# Residue replacements in a minibinder against an antibiotic biosynthesis monooxygenase

The binder covered a mostly helical surface of an antibiotic biosynthesis monooxygenase from Syntrophobacteraceae, where exposed hydrophobic side chains lie among charged ones and loops form the edges. Nothing was measured: all structures and effects described here came from structure prediction.

Target sequence: MIHASLRMKFASNKLAEARKTLCEMVERTRFSQGCLGCNVYQGLLERNVLLFEEWWETQADLERHLRSDPYRHVILVIEMAAECPEIRFSEITHSSGLETLEKTRRSYRELA

Starting binder, a minibinder of 63 residues: MKEERLRKALERYRETAKRYREDKATTEELAKPLFELIDEAEGDIPKVFSHLTPFHKDLFARR

This is the structural model for those sequences.
Amino acid sequence: MIHASLRMKFASNKLAEARKTLCEMVERTRFSQGCLGCNVYQGLLERNVLLFEEWWETQADLERHLRSDPYRHVILVIEMAAECPEIRFSEITHSSGLETLEKTRRSYRELA
Amino acid sequence: MKEERLRKALERYRETAKRYREDKATTEELAKPLFELIDEAEGDIPKVFSHLTPFHKDLFARR
Repeated sequence: MIHASLRMKFASNKLAEARKTLCEMVERTRFSQGCLGCNVYQGLLERNVLLFEEWWETQADLERHLRSDPYRHVILVIEMAAECPEIRFSEITHSSGLETLEKTRRSYRELA
Repeated sequence: MKEERLRKALERYRETAKRYREDKATTEELAKPLFELIDEAEGDIPKVFSHLTPFHKDLFARR
């Protein structure tokens, strides 16, 4: 599983257009083969920051997406940014959910 | 990849990017040369970023 993270800062006069474009690309990206999820978030404390997040089943699915028309618009948004963006791709080989929290709480009760 | 076509695409992009930074071009006007540059790089994302990101750091740093 591949996680893609793209963090961008915008001048105030570019933020609305960037947000609209990313929202449209989220919808198109979700329909791509191998997409496990896609979202865009805005900072609460840094209101001029947008985070574009993607989850892909395989590296091949990600690479196909990076060559796609939706991603051309993501690259355009990168070029609209006020600063060099922070972009990161991470391979996820293991993850856990609520069960880890429940297991930890159960262990404490048993020790007590 | 054909070096002459890529060089010309880069020139067109850089000129438009300069105008964009000066608020003398629209985002749509920036999109055209950008997408042409991506096409000339044959959609190779590492190659596209090596031509865009290093060349545009100076533009971003001058804000």

Each mutant was made from, and compared with, the running best, which was initially the starting binder. Replacements always refer to the binder, and residues of the target are marked as such.

## Y to N at position 13, L to H at position 34, T to L at position 53, F to W at position 60

The predicted effect was highly unfavorable for binding, and no reliable complex emerged. Y13 had hydrogen-bonded to target E79, L34 had covered target I75, L76 and E79, T53 had grazed target C84, and F60 had rested against target E79 and A81 to E83. Disturbing several contact sites at once left the cause unresolved.

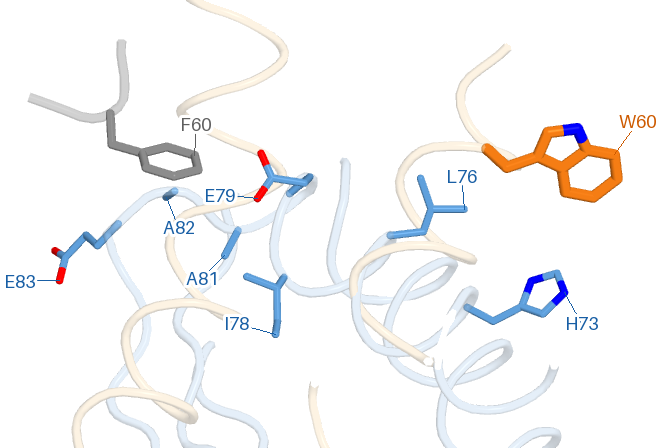
F to W at position 60, overlaid on the earlier pose near target E79 and A81 to E83, with the old side chain gray, the new one orange and target residues blue. These views use one predicted model apiece and draw its polar contacts as dashes; the description keeps to bonds found in a majority of the models.

## I to K at position 38, D to A at position 39

This mutant was predicted to bind far less strongly, and could not be placed with confidence. In helix 2, I38 had touched target R72 and I75, while D39 had formed a salt bridge with that arginine. Adding a positive charge and removing a negative one plausibly made the region repulsive.

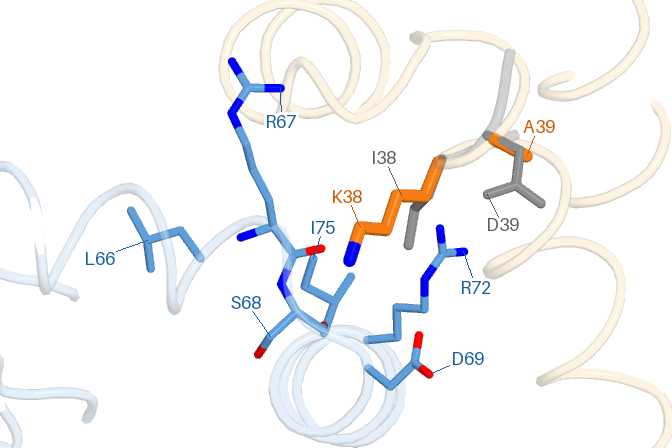
I to K at position 38 and D to A at position 39, overlaid on the earlier pose near target R72 and I75.

## L to V at position 34, K to R at position 57

The mutant was predicted to bind about as tightly as the running best, and was not kept. The shorter V34 still reached target L76 and E79 but lost I75. R57 only brushed target C84, against which the lysine had rested.

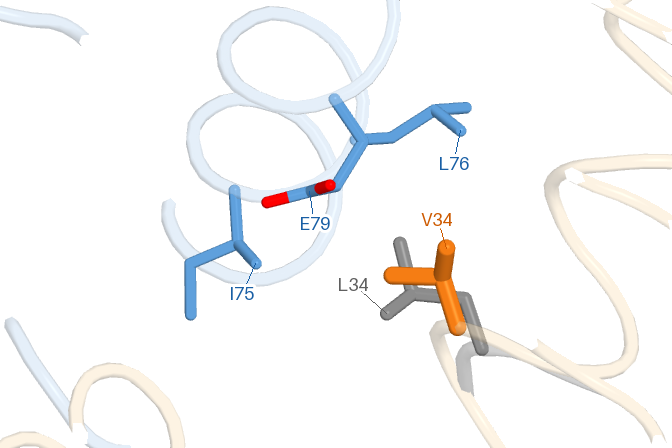
L to V at position 34, with target I75, L76 and E79.

## L to M at position 34

Following this replacement, the modelled complex was less stable. Methionine kept the leucine's contacts with target I75, L76 and E79, but the binder shifted: F55 and L59 reached target C84 and P85, while I45 left target L66. A branched side chain may seat helix 2 better than a flexible, linear one.

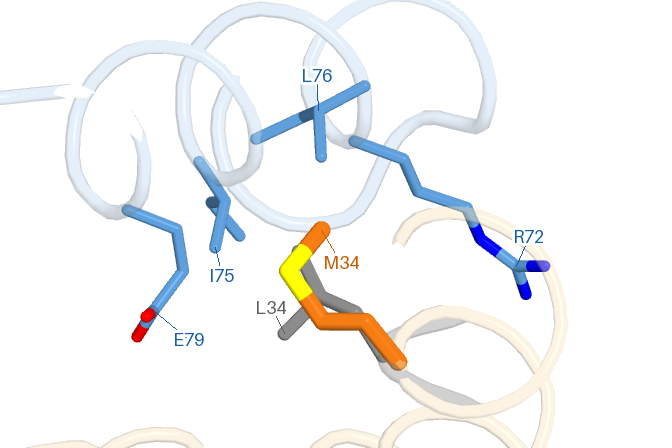
L to M at position 34, with target R72, I75, L76 and E79.

## L to R at position 52

The computed effect on binding was roughly neutral, and the running best stood. L52, in helix 3, had only skimmed target I75 and E79. The pose moved, and arginine found no lasting partner despite the nearby glutamate.

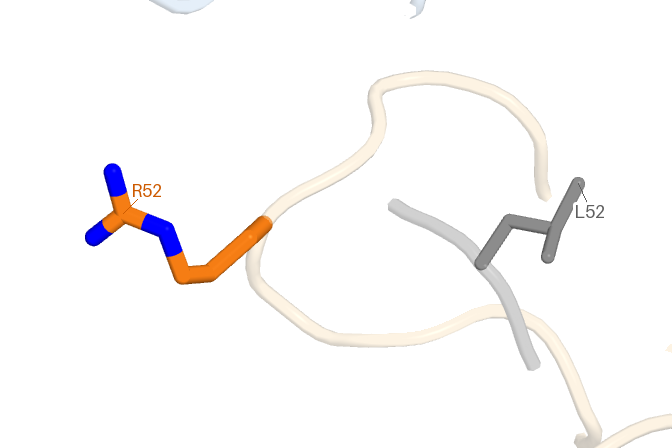
L to R at position 52, with the old binder overlaid on the new pose and no target residue close enough to draw.

## T to F at position 27, G to E at position 43, L to N at position 52, H to R at position 56

Predicted binding was much weaker, and no dependable pose was found. T27 had hydrogen-bonded to target E17 and touched target L76 and M80, and the G43 backbone had bonded to target R67. L52 and H56 had been marginal. Phenylalanine cannot supply the threonine's hydrogen bond, but its effect was not isolated.

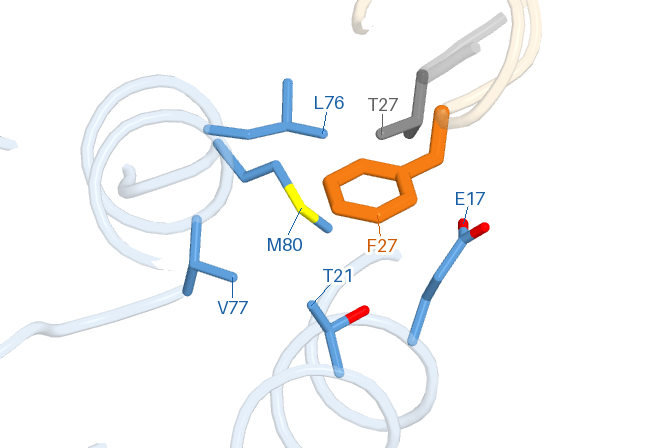
T to F at position 27, with target E17, T21, L76 and M80.

## L to V at position 34, D to G at position 39

This mutant was expected to bind about as tightly as the running best, which was retained. V34 again lost target I75, glycine gave up the salt bridge to target R72, and the pose shifted. The bridge thus seemed dispensable, making K38 the likelier problem in the earlier mutant carrying K38 and A39.

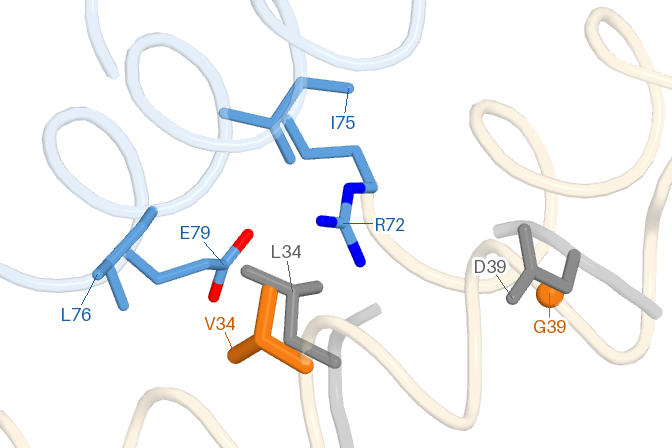
L to V at position 34 and D to G at position 39, with target R72, I75, L76 and E79.

## L to I at position 59

Following this replacement, the predicted complex was more stable, and the mutant became the running best. Neither side chain touched the target consistently, so the benefit was presumably indirect. Elsewhere in helix 3, F49, P54 and F55 gained contacts with target I75, E79 and P85, respectively, while in helix 2, T27 left target M80 and L34 left target E79.

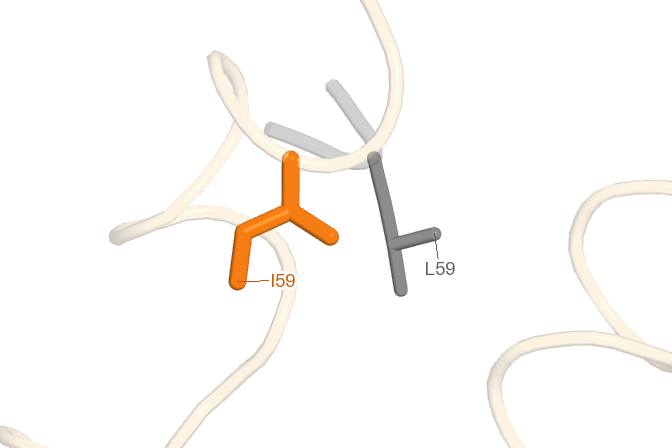
L to I at position 59, with the old binder overlaid on the new pose and no target residue close enough to draw.

## A to Q at position 31, G to N at position 43, P to A at position 46, F to P at position 55

The modelled effect was strongly unfavorable for binding. Q31 still met target L76, N43 leaned on target R67, and position 46 stayed clear of the interface. P55 lost the phenylalanine's contacts with target I78, C84 and P85. Since proline also disrupts helices, it was the leading suspect, though not tested alone.

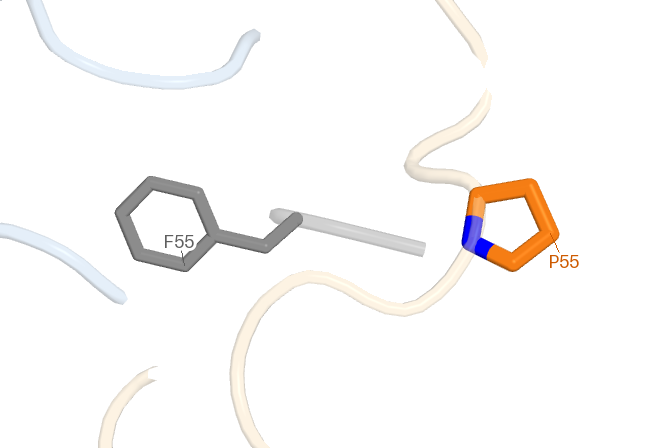
F to P at position 55, with the old binder overlaid on the new pose and no target residue close enough to draw.

## Y to A at position 13

The alanine mutant was expected to bind less strongly. Y13, in helix 1, had both lain against target E79 and hydrogen-bonded to it, whereas alanine did neither. New contacts elsewhere, including a hydrogen bond from D23 to target N13, apparently did not compensate.

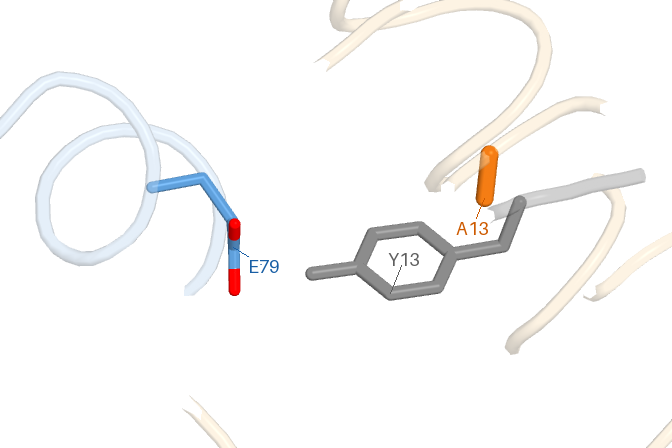
Y to A at position 13, with target E79.

## A to H at position 31, I to V at position 38, G to F at position 43, K to Q at position 57

This mutant was predicted to bind less tightly than the running best. H31 kept target L76, and F43 lay against target R67 and R72. However, V38 withdrew from target R72, Q57 left target C84, and F35 lost its backbone hydrogen bond to target R72. These losses may have outweighed the added aromatic contact.

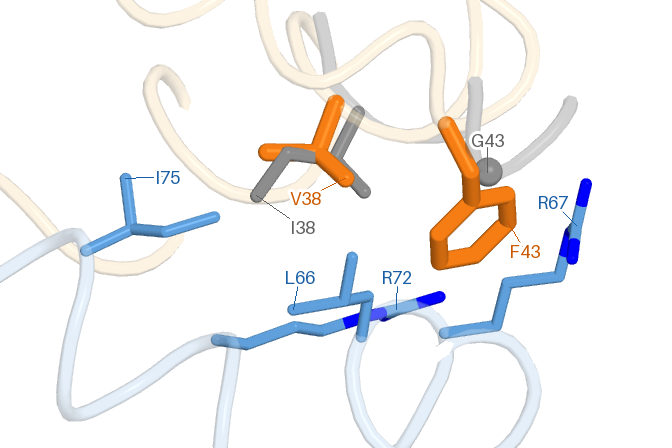
G to F at position 43 and I to V at position 38, with target L66, R67, R72 and I75.

## Y to N at position 13, D to S at position 39, L to F at position 52, F to M at position 55

Following these replacements, the computed complex was far less stable and had no trustworthy pose. The original residues had engaged target E79 (Y13), R72 (D39), I75 (L52), and I78, C84 and P85 (F55). Losing the rings at positions 13 and 55 was a plausible but unproven cause.

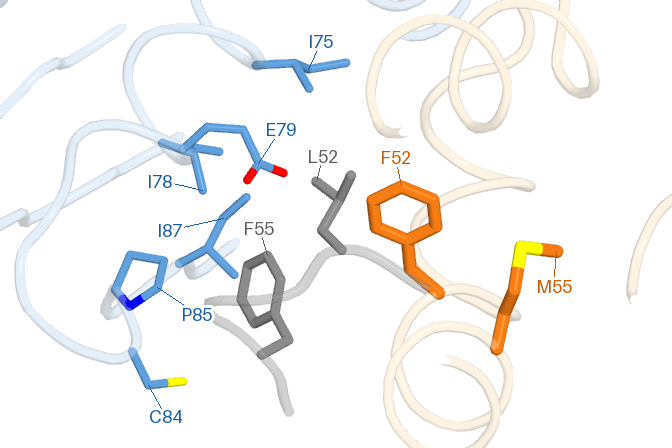
L to F at position 52 and F to M at position 55, overlaid on the earlier pose near target I75, I78, C84 and P85.

## P to L at position 54

The predicted effect was about neutral for binding, and the replacement was dropped. Proline had sat against target I78 and E79. Leucine spread lighter contacts over those residues and target A81 and C84, apparently an even exchange.

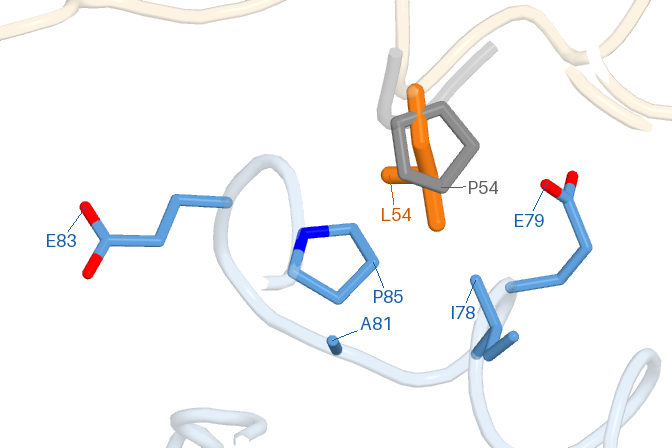
P to L at position 54, with target I78, E79 and A81.

## G to N at position 43, H to L at position 51

This mutant was predicted to bind more strongly, and it became the running best. In the loop after helix 2, G43 had by now only grazed target R67. Asparagine rested against it and hydrogen-bonded to target R72, a good partner for an amide oxygen, while I38 regained target I75. Position 51 made no steady contact before or after, which pointed to N43 without proving it responsible.

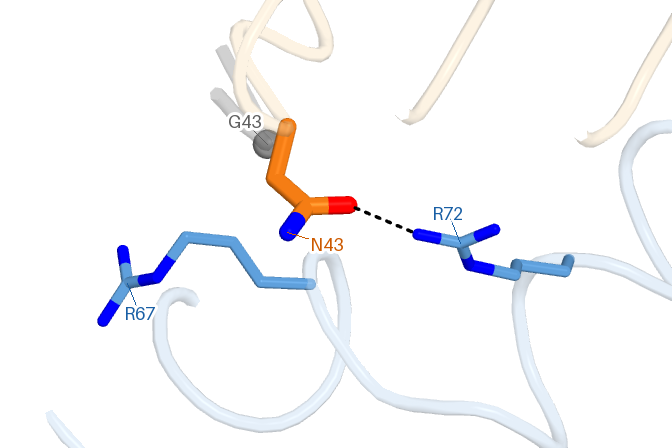
G to N at position 43, with target R67 and R72.

## Y to F at position 13, T to Q at position 27, I to L at position 38, I to V at position 45

The mutant was predicted to bind more tightly than the running best, and all four replacements were carried forward. F13 stayed against target E79 without a hydrogen bond, suggesting that the ring mattered more than the hydroxyl. The longer Q27 still touched target E17, L76 and M80, but bonded to T21 instead of E17. L38 retained target R72 and I75, and V45 moved from target L66 and R67 to I75.

As the pose shifted, Y20 gained hydrogen bonds to target K14 and E17, and D23 to target N13, while helix 3 shed some contacts. No single replacement could be credited.

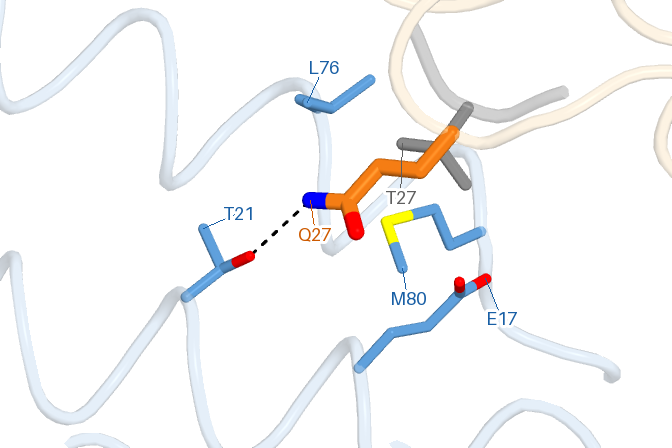
T to Q at position 27, with target E17, T21, L76 and M80.

## F to Y at position 49

Following this replacement, the modelled complex was less stable. F49 had contacted target I75 and I78, but tyrosine kept only I78. Its polar hydroxyl was probably ill suited to this hydrophobic patch.

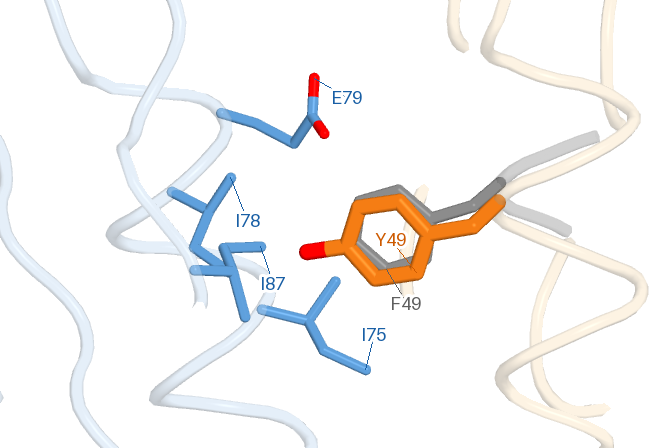
F to Y at position 49, with target I75, I78, E79 and I87.

## L to Y at position 38

The computed effect was unfavorable for binding. Tyrosine still met target R72 and I75, but F35 lost its backbone hydrogen bond to target R72, Q27 left target L76, and N43 left target R67. The bulky ring may have prevented helix 2 from seating closely.

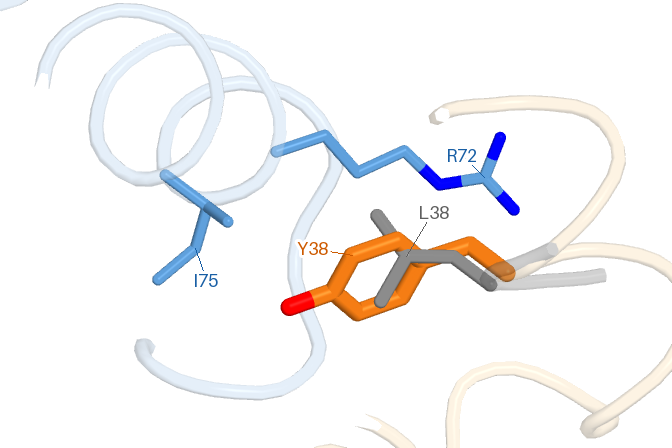
L to Y at position 38, with target R72 and I75.

## L to V at position 38, F to Y at position 49

This mutant was expected to bind less strongly. Both new residues lost target I75, with V38 keeping target R72 and Y49 keeping target I78. The F35 backbone bond also disappeared. Because Y49 had been unfavorable alone, the cost of valine remained uncertain.

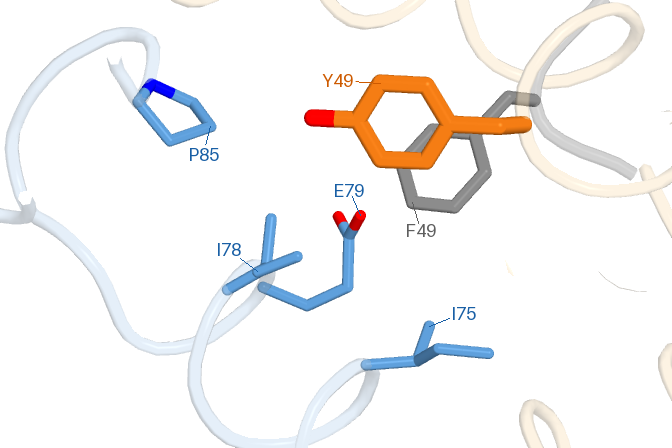
F to Y at position 49, with target I75, I78, E79 and P85.

## L to M at position 30, L to F at position 38, F to L at position 49, F to L at position 60

The mutant was expected to bind less tightly than the running best. M30 added target M80 to its contacts, and F38 kept target R72 and I75, but the smaller L49 and L60 lost target I78 and P85, respectively. The F35 backbone bond was again absent, as with Y38 and V38, suggesting that it depended on a medium-sized side chain at position 38.

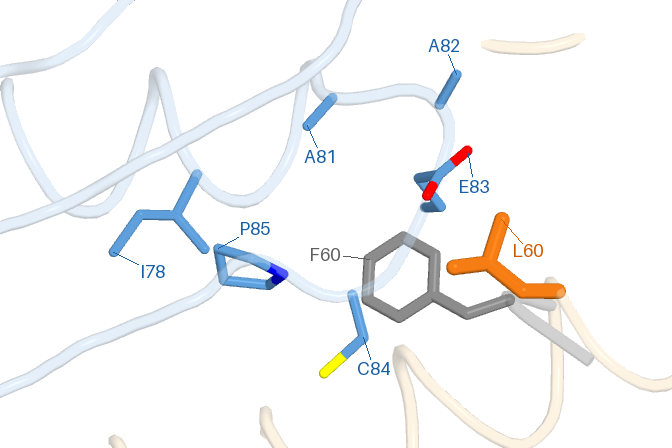
F to L at position 60, with target A82, E83, C84 and P85.

## The resulting design and the target's preferences

The best design overall carried F13, Q27, L38, N43, V45, L51 and I59. It was predicted to bind far better than the starting binder, through a confidently modelled interface.

Final sequence: MKEERLRKALERFRETAKRYREDKATQEELAKPLFELLDEAENDVPKVFSLLTPFHKDIFARR

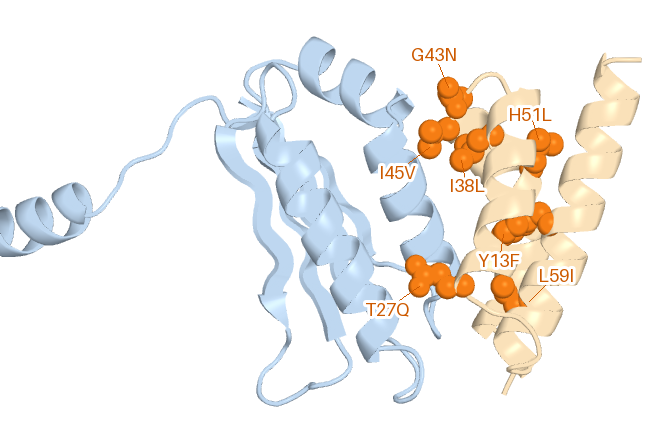
The whole final complex, with the target pale blue, the binder pale orange and side chains that differ from the start as orange spheres.

The predictions favored hydrophobic cover of target I75, L76 and I78, supplied by L30, A31, L34, L38, V45 and F49. Position 34 suited leucine or valine, and position 38 leucine or isoleucine. Aromatic rings appeared useful at position 13 against target E79, at position 49, and at position 60 along target A82 to P85. Isoleucine at position 59 helped without a steady contact of its own.

Around this core, the favored design placed amides at position 27, by target T21, and position 43, by target R67 and R72. Y20 and D23 held the edge around target K14, and F35 kept its backbone bond to target R72, whose salt bridge with D39 seemed optional.

The predictions disfavored alanine at position 13, methionine at 34, and tyrosine at 38 or 49. Lysine at 38, phenylalanine at 27 and proline at 55 also looked worth avoiding, although each was seen only alongside other replacements.